# Nanobody variants against PurS, mutant by mutant

The target was bacterial phosphoribosylformylglycinamidine synthase subunit PurS: MKKWTVILEIFLKEGIFDPQGKTVKDALHNLGFKEVEEVRIGKVLKIDILGENKEEIISKVKKMSEIFLANPVTEDFVIRVEE

The starting binder was this nanobody (VHH): EVQLVESGGGLVQAGGSLRLFCAASGFTVEDYVVAWLRQAPGKRREWVADIKADGNTKYADSVKDRFTISRDNAKNTVSLQMNSLKPEDTAIYFCARSEVVIYGGPVLPPEDYDYWGQGTQVTVSS

Predicted starting complex, target first:
């Protein structure tokens, strides 16, 4: 058993409207950053987890994401394992 | 040791079809992003298609509706079915894998692929 640190990034799928991102973009434009074309808001989870190997940890975090941490209809996610 | 070996390249006339295969060892293709990229003479490598761990696929606009990426988890292979080939498709085709695992979403630039095969030549004659 080893301790692994996993970075899970969760984002809205392309094409799903992000009202929070639009609000941030509009605010940045009002502050003078007119070059901002889009802002998309997501979540980053840092997960410390015990497991035997990297492949096992990826499989478990995939499962956690599919059943609970991410909405499979509206969101995508990225799993990185820090070594 | 992670290894990727491409096969199935060759010479084909415009309008023809080819199927490329990528045999993987040292990892399970189902667990990672695996992609096909290509490099035409004098050009930089360009992303062609990928298949993510959740089975989601994406294609470059230039090949959309003509190419199909798929994987055979039992054989640990990824394939690229190429239909309606054009002379512009002439290139060395590479199979590549990233250390990053993606479900859905982003297309990785060539710089973010960590493991590469040696490539297989595809030549499309007019």
């Amino acid at each position: 058993m080893k301790k692994w640190t996993v970075i899970l990034e969760i984002f809205l799928k392309e094409g799903i409207f992000d009202p929070q991102g639009k609000t941030v973009k509009d605010a940045l434009h009002n502050l003078g950053f007119k070059e901002v074309e889009e802002v998309r808001i997501g979540k980053v989870l840092k997960i410390d987890i015990l497991g035997e190997n990297k492949e096992e940890i990826i499989s478990k975090v995939k499962k956690m994401s599919e059943i609970f941490l991410a909405n499979p209809v509206t969101e995508d996610f990225v799993i990185r394992v820090e070594e | 040791e992670v290894q990727l070996v491409e096969s199935g390249g060759g010479l084909v006339q415009a309008g023809g079809s080819l199927r490329l295969f990528c045999a993987a060892s040292g990892f399970t293709v189902e667990d990672y992003v695996v992609a096909w990229l290509r490099q035409a003479p004098g050009k930089r490598r360009e992303w062609v298609a990928d298949i993510k761990a959740d089975g989601n696929t994406k294609y470059a606009d230039s090949v959309k509706d003509r190419f199909t990426i798929s994987r055979d988890n039992a054989k640990n292979t990824v394939s690229l079915q190429m239909n309606s080939l054009k002379p512009e498709d002439t290139a060395i085709y590479f199979c590549a894998r990233s250390e990053v695992v993606i479900y859905g979403g982003p297309v990785l630039p060539p710089e973010d692929y960590d493991y590469w095969g040696q490539g297989t030549q595809v030549t499309v004659s007019s």

The site on PurS combined helix residues K54, E55, I58, K62 and E66 with strand residues F11, D76, F77, V78, I79 and R80. Numbering is sequential along each chain and follows no antibody scheme. All structures and outcomes here were computed from models of the interface, not measured.

## The middle of CDR3

The starting design, which could not be placed reliably on PurS, served as the first reference, meaning the best design so far. The first mutant carried Y103R/G104R, at two positions with no assignable contacts. It was predicted to bind more weakly. Its placement was also uncertain, so the structures offered no explanation.

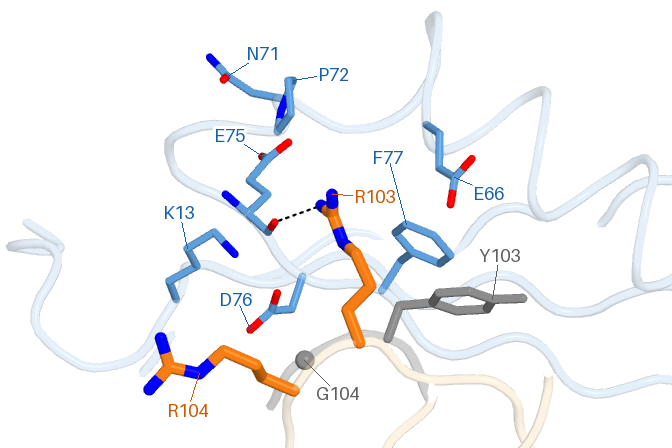
Y103R/G104R near target E66, D76 and F77, with old side chains in gray, new ones in orange and target residues in blue. Dashes in these pictures mark polar contacts in a single prediction; the description keeps to bonds found in a majority of the models.

V101T put a hydroxyl in place of a methyl group, again where the contacts were unknown. Predicted binding was weaker, and there was still no dependable complex to interpret.

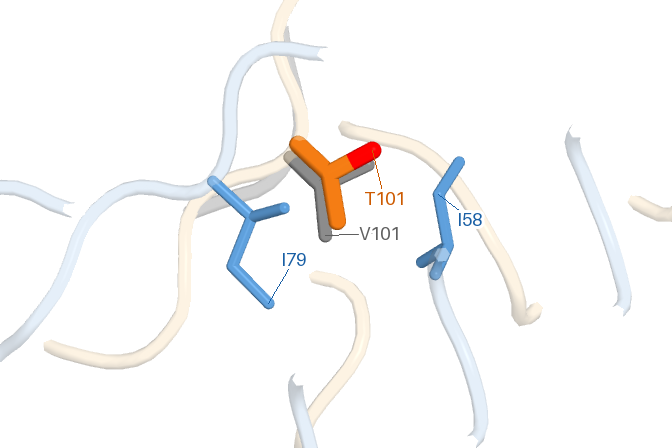
V101T with target I58 and I79.

E99D shortened an acidic side chain that had no established partner. This mutant was predicted to bind far more tightly and became the reference. The nanobody now had a well-defined position, with D99 lying against target K54 and forming a salt bridge to it. Since the charge was unchanged, the shorter side chain probably held its carboxylate where it better suited the lysine or the loop.

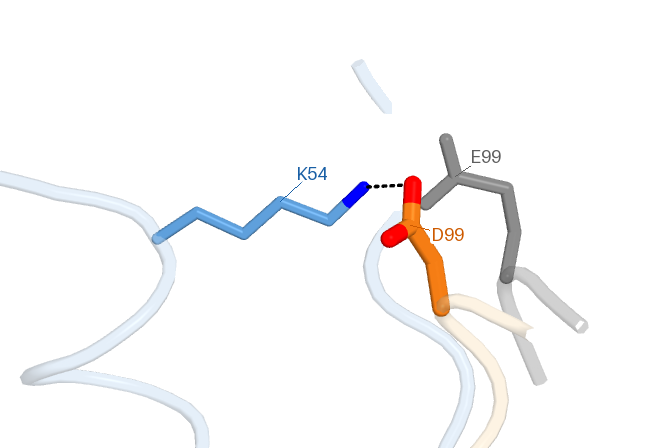
E99D with target K54.

V100D/I102F, made on the E99D background, changed two residues facing a PurS strand: V100 rested against target R80, and I102 against target V78. The pair was predicted to bind far more weakly, and the complex became uncertain. Aspartate may have been a poor substitute for nonpolar packing, even beside an arginine, or phenylalanine may have been too bulky. Neither was tested alone.

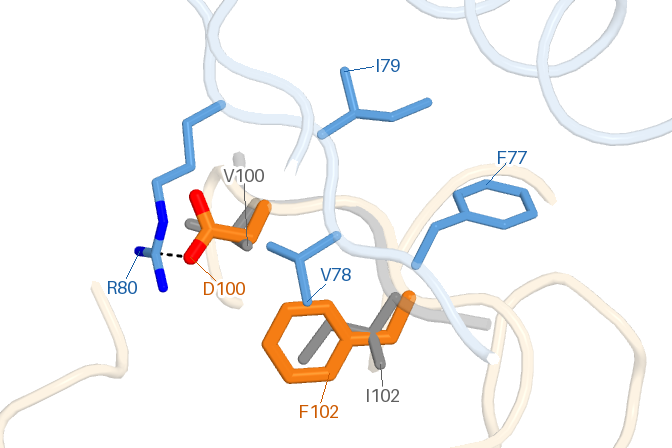
V100D/I102F beside target F77, V78, I79 and R80.

D99I/Y103M replaced both the partner of target K54 and a tyrosine that lay against target K62, E66 and F77. Y103 also hydrogen-bonded to E66 and, backbone to backbone, to F77. Modelled binding was much weaker, with no trustworthy placement. Isoleucine cannot form a salt bridge and methionine lacks the ring and hydroxyl, so either loss could have contributed.

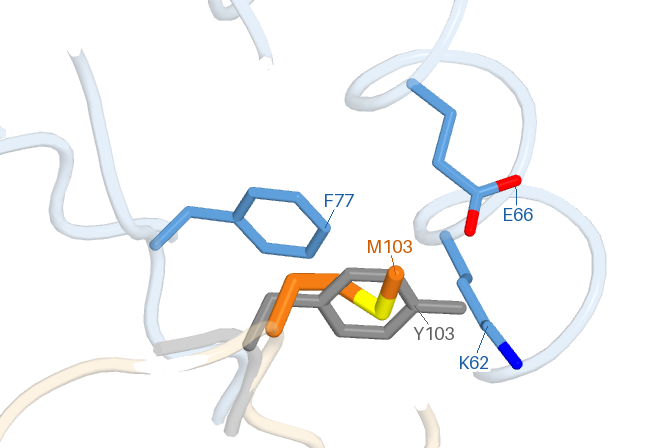
The Y103M mutation of this pair, with target K62, E66 and F77.

## CDR1 beside the helix

Y32N removed a CDR1 ring that only grazed target E55 and I58. The mutant was predicted to bind far more weakly and had no settled position. Such light contacts hardly explained so large an effect, though the ring may also have supported the neighbouring binder loops.

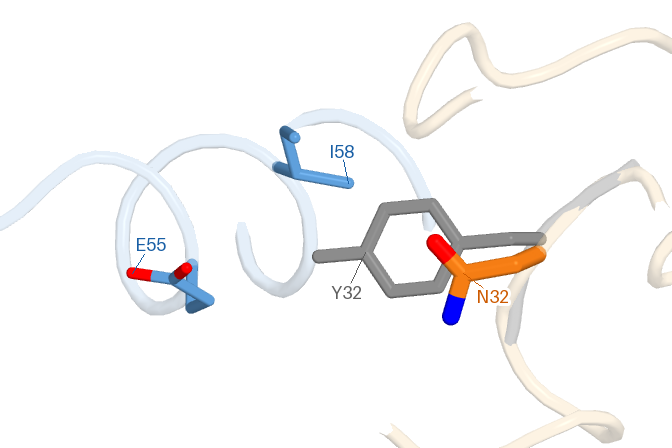
Y32N laid onto the reference's pose, with target E55 and I58.

## CDR3 between helix and strand

Y103L/G104H exchanged the tyrosine spanning target K62, E66 and F77, along with a glycine that brushed target K13 and D76. Much weaker binding was predicted, and no contacts could be assigned. Loss of the ring was one plausible cause, and loss of glycine's backbone freedom another.

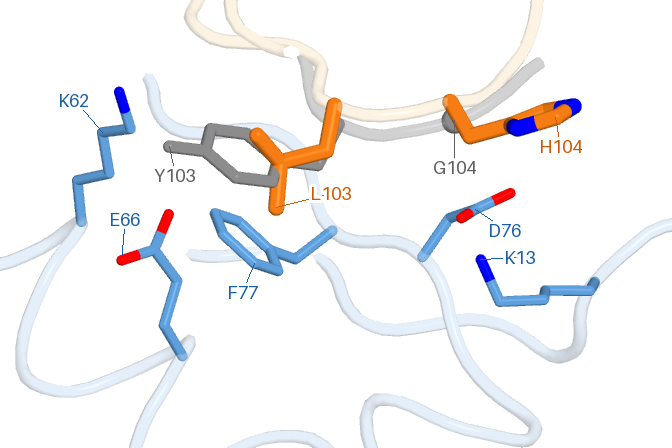
Y103L/G104H with target K13, K62, E66, D76 and F77.

Y103V put a short, branched side chain in place of the same tyrosine. It was predicted to bind more weakly than the reference. V103 kept the backbone hydrogen bond and packing with target F77, and binder P106 gained a contact with target F11. The contacts from position 103 to target K62 and E66 were gone, however, which suggested that tyrosine's reach to the helix mattered.

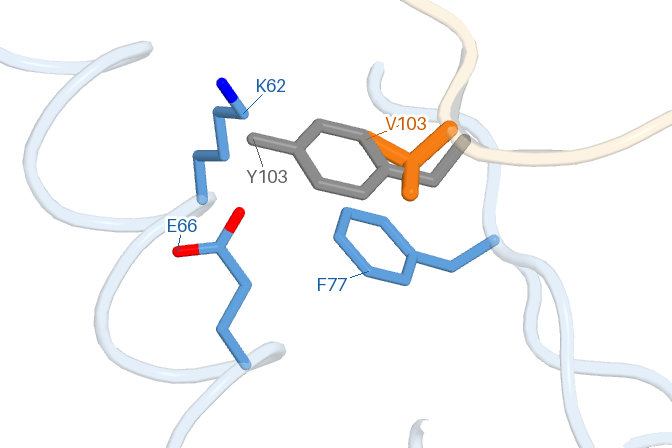
Y103V with target K62, E66 and F77.

Y103P altered the backbone that paired with target F77 as well as the side chain. The prediction was for far weaker binding, without a reliable complex. Proline has no amide hydrogen and restricts the backbone, so it may have disrupted that pairing on top of removing the ring.

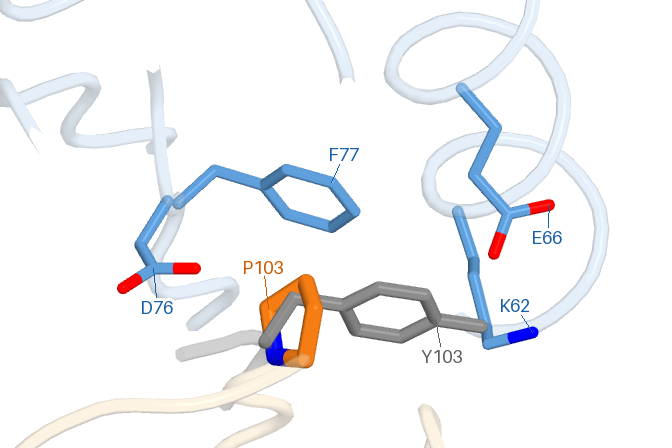
Y103P with target K62, E66, D76 and F77.

Y103K placed a positive charge where tyrosine had hydrogen-bonded to target E66. Binding was computed to be weaker. Like valine, lysine retained only the packing and backbone bond with target F77, and no salt bridge to E66 appeared. A complementary charge was apparently no substitute for the ring and hydroxyl.

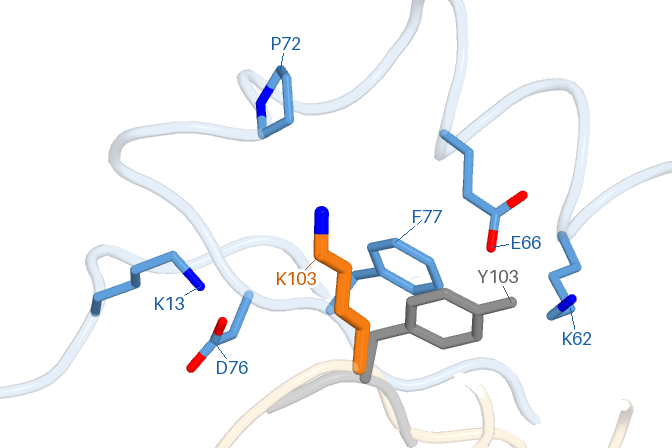
Y103K with target residues including K62, E66 and F77.

Y103S/L108R shrank the tyrosine and replaced a leucine that lightly touched target R80. This mutant was predicted to bind much more weakly and could not be placed with confidence. Serine was probably too short to reach the helix, and the new arginine may have been repelled by R80, but the two effects were not separated.

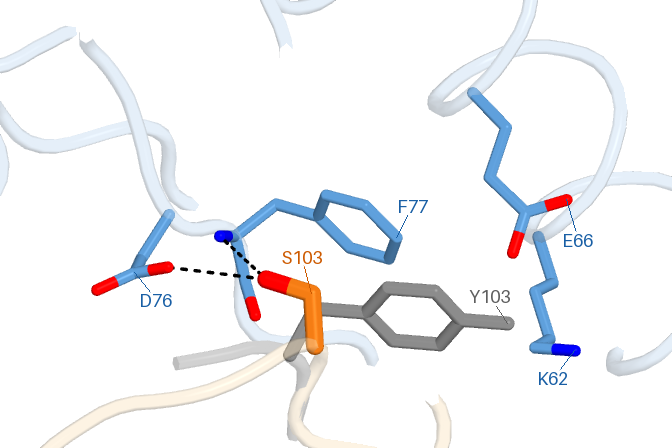
The Y103S mutation of this pair, with target K62, E66, D76 and F77.

Y103M was next made alone, changing the residue against target K62, E66 and F77 while leaving binder D99 intact. Predicted binding was far weaker and the placement uncertain, so this mutation was enough for a large loss even without D99I. The contacts did not show why methionine fared worse than valine or lysine.

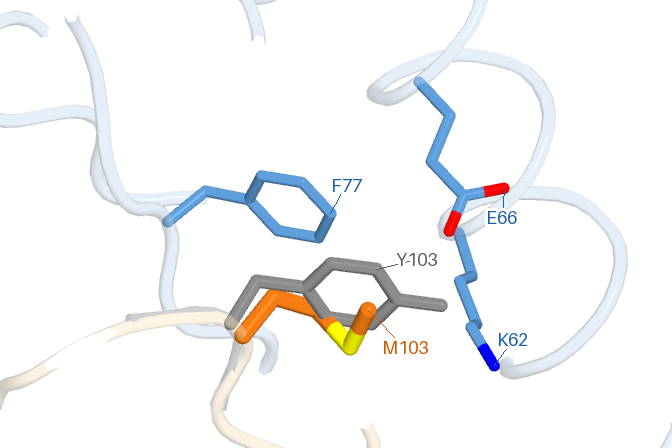
Y103M with target K62, E66 and F77.

## CDR3 along the strand

D112E lengthened an acidic residue that formed a salt bridge with target R80. The mutant was predicted to bind more tightly, and E99D/D112E became the reference. E112 made the same salt bridge, so the gain may have come from the extra methylene letting it meet the arginine more comfortably. Position 99 had favored the shorter acid, a reminder that the best length depends on local geometry.

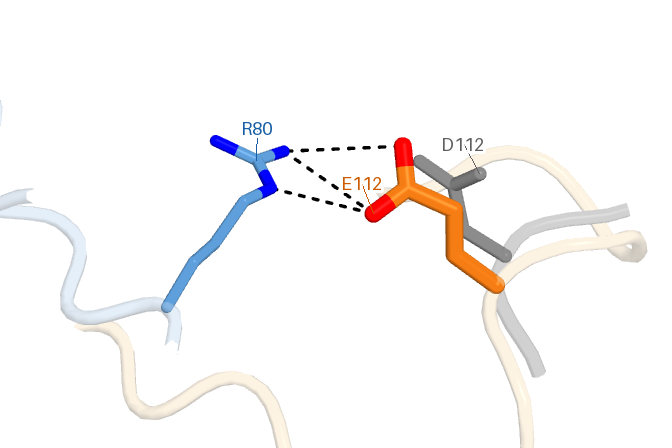
D112E with target R80.

I102W enlarged the side chain resting on target V78. Binding was predicted to be far weaker, with no well-defined complex. Both mutants with an aromatic residue here had now fared badly, consistent with limited room against the strand, although only this one isolated the position.

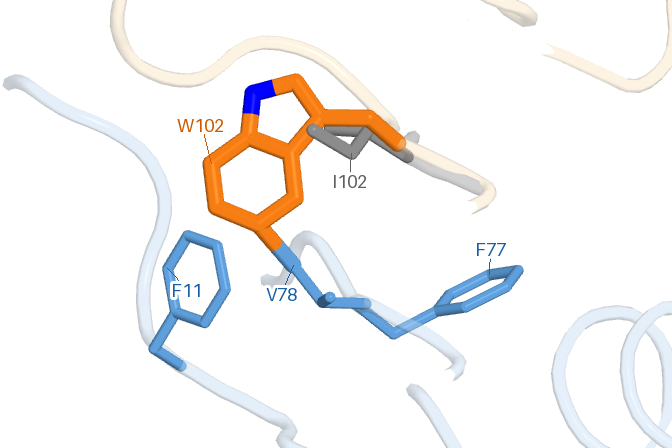
I102W with target F11, F77 and V78.

## Back at the helix

Y32G removed the CDR1 side chain that, in the current reference, hydrogen-bonded to target E55. The mutant was predicted to bind much more weakly. G32 made no consistent contact with PurS, and binder D31 lost its salt bridge to target K62. Together with Y32N, this suggested that the tyrosine both engaged the helix and helped position CDR1.

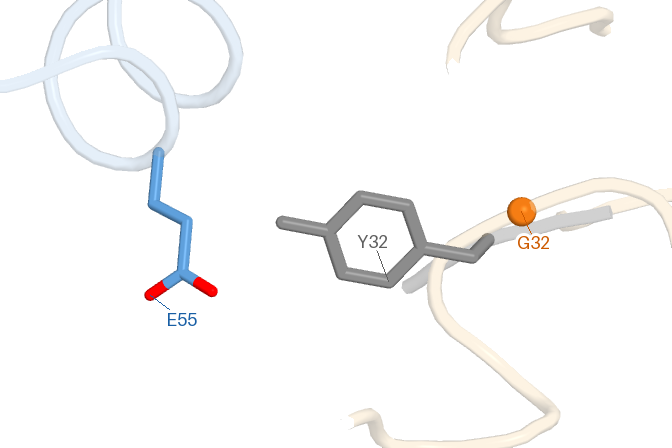
Y32G with target E55.

## CDR3 near target D76

G105P/P106Q moved a proline one position earlier in the loop. G105 had made a backbone hydrogen bond to target D76, while P106 sat against target D76 and V78. The pair was predicted to bind more tightly and was kept. P105 only skimmed D76, Q106 lay against V78, and binder V101 lost its packing with target I58. These thinner contacts did not explain the gain. A more favorable loop shape was possible, but neither mutation could be credited alone.

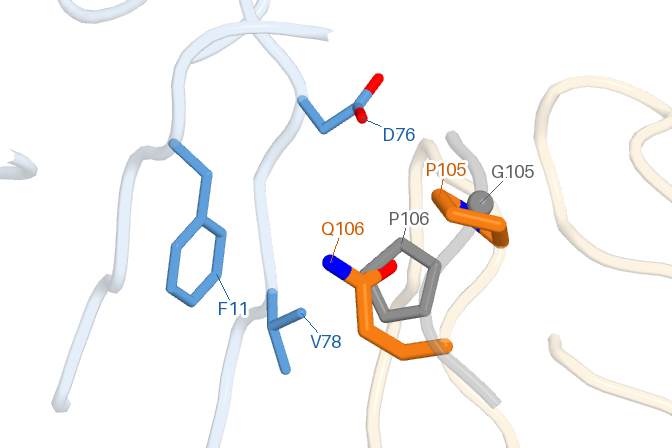
G105P/P106Q with target F11, D76 and V78.

## The whole interface

The best design was E99D/G105P/P106Q/D112E, which had a confidently modelled interface and was predicted to bind far more tightly than the start: EVQLVESGGGLVQAGGSLRLFCAASGFTVEDYVVAWLRQAPGKRREWVADIKADGNTKYADSVKDRFTISRDNAKNTVSLQMNSLKPEDTAIYFCARSDVVIYGPQVLPPEEYDYWGQGTQVTVSS

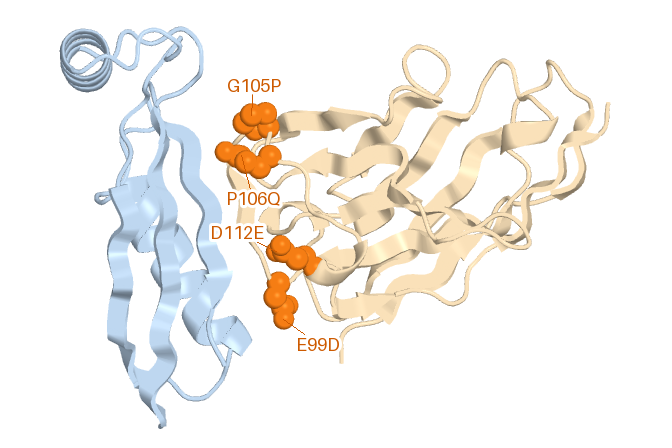
The final complex, with PurS in pale blue, the nanobody in pale orange and side chains that differ from the start as orange spheres.

The predictions favored a CDR3 that paired with the PurS strand, through backbone hydrogen bonds from binder V101 to target I79 and from binder Y103 to target F77. Modest aliphatic side chains at binder 100 and 102 covered target R80 and V78, and proline followed by glutamine suited 105 and 106. Tyrosine was preferred over every replacement tried at binder 32 and 103, where it supplied both packing and a hydrogen bond to the helix.

Around that core, binder D31, R97, D99 and E112 formed salt bridges with target K62, E55, K54 and R80, respectively, with the shorter acid favored at 99 and the longer at 112. The predictions argued against replacing either tyrosine or putting a bulky aromatic at 102. On the less direct evidence of double mutants, they also suggested caution about removing the charge at 99 or adding one at 100 or 108.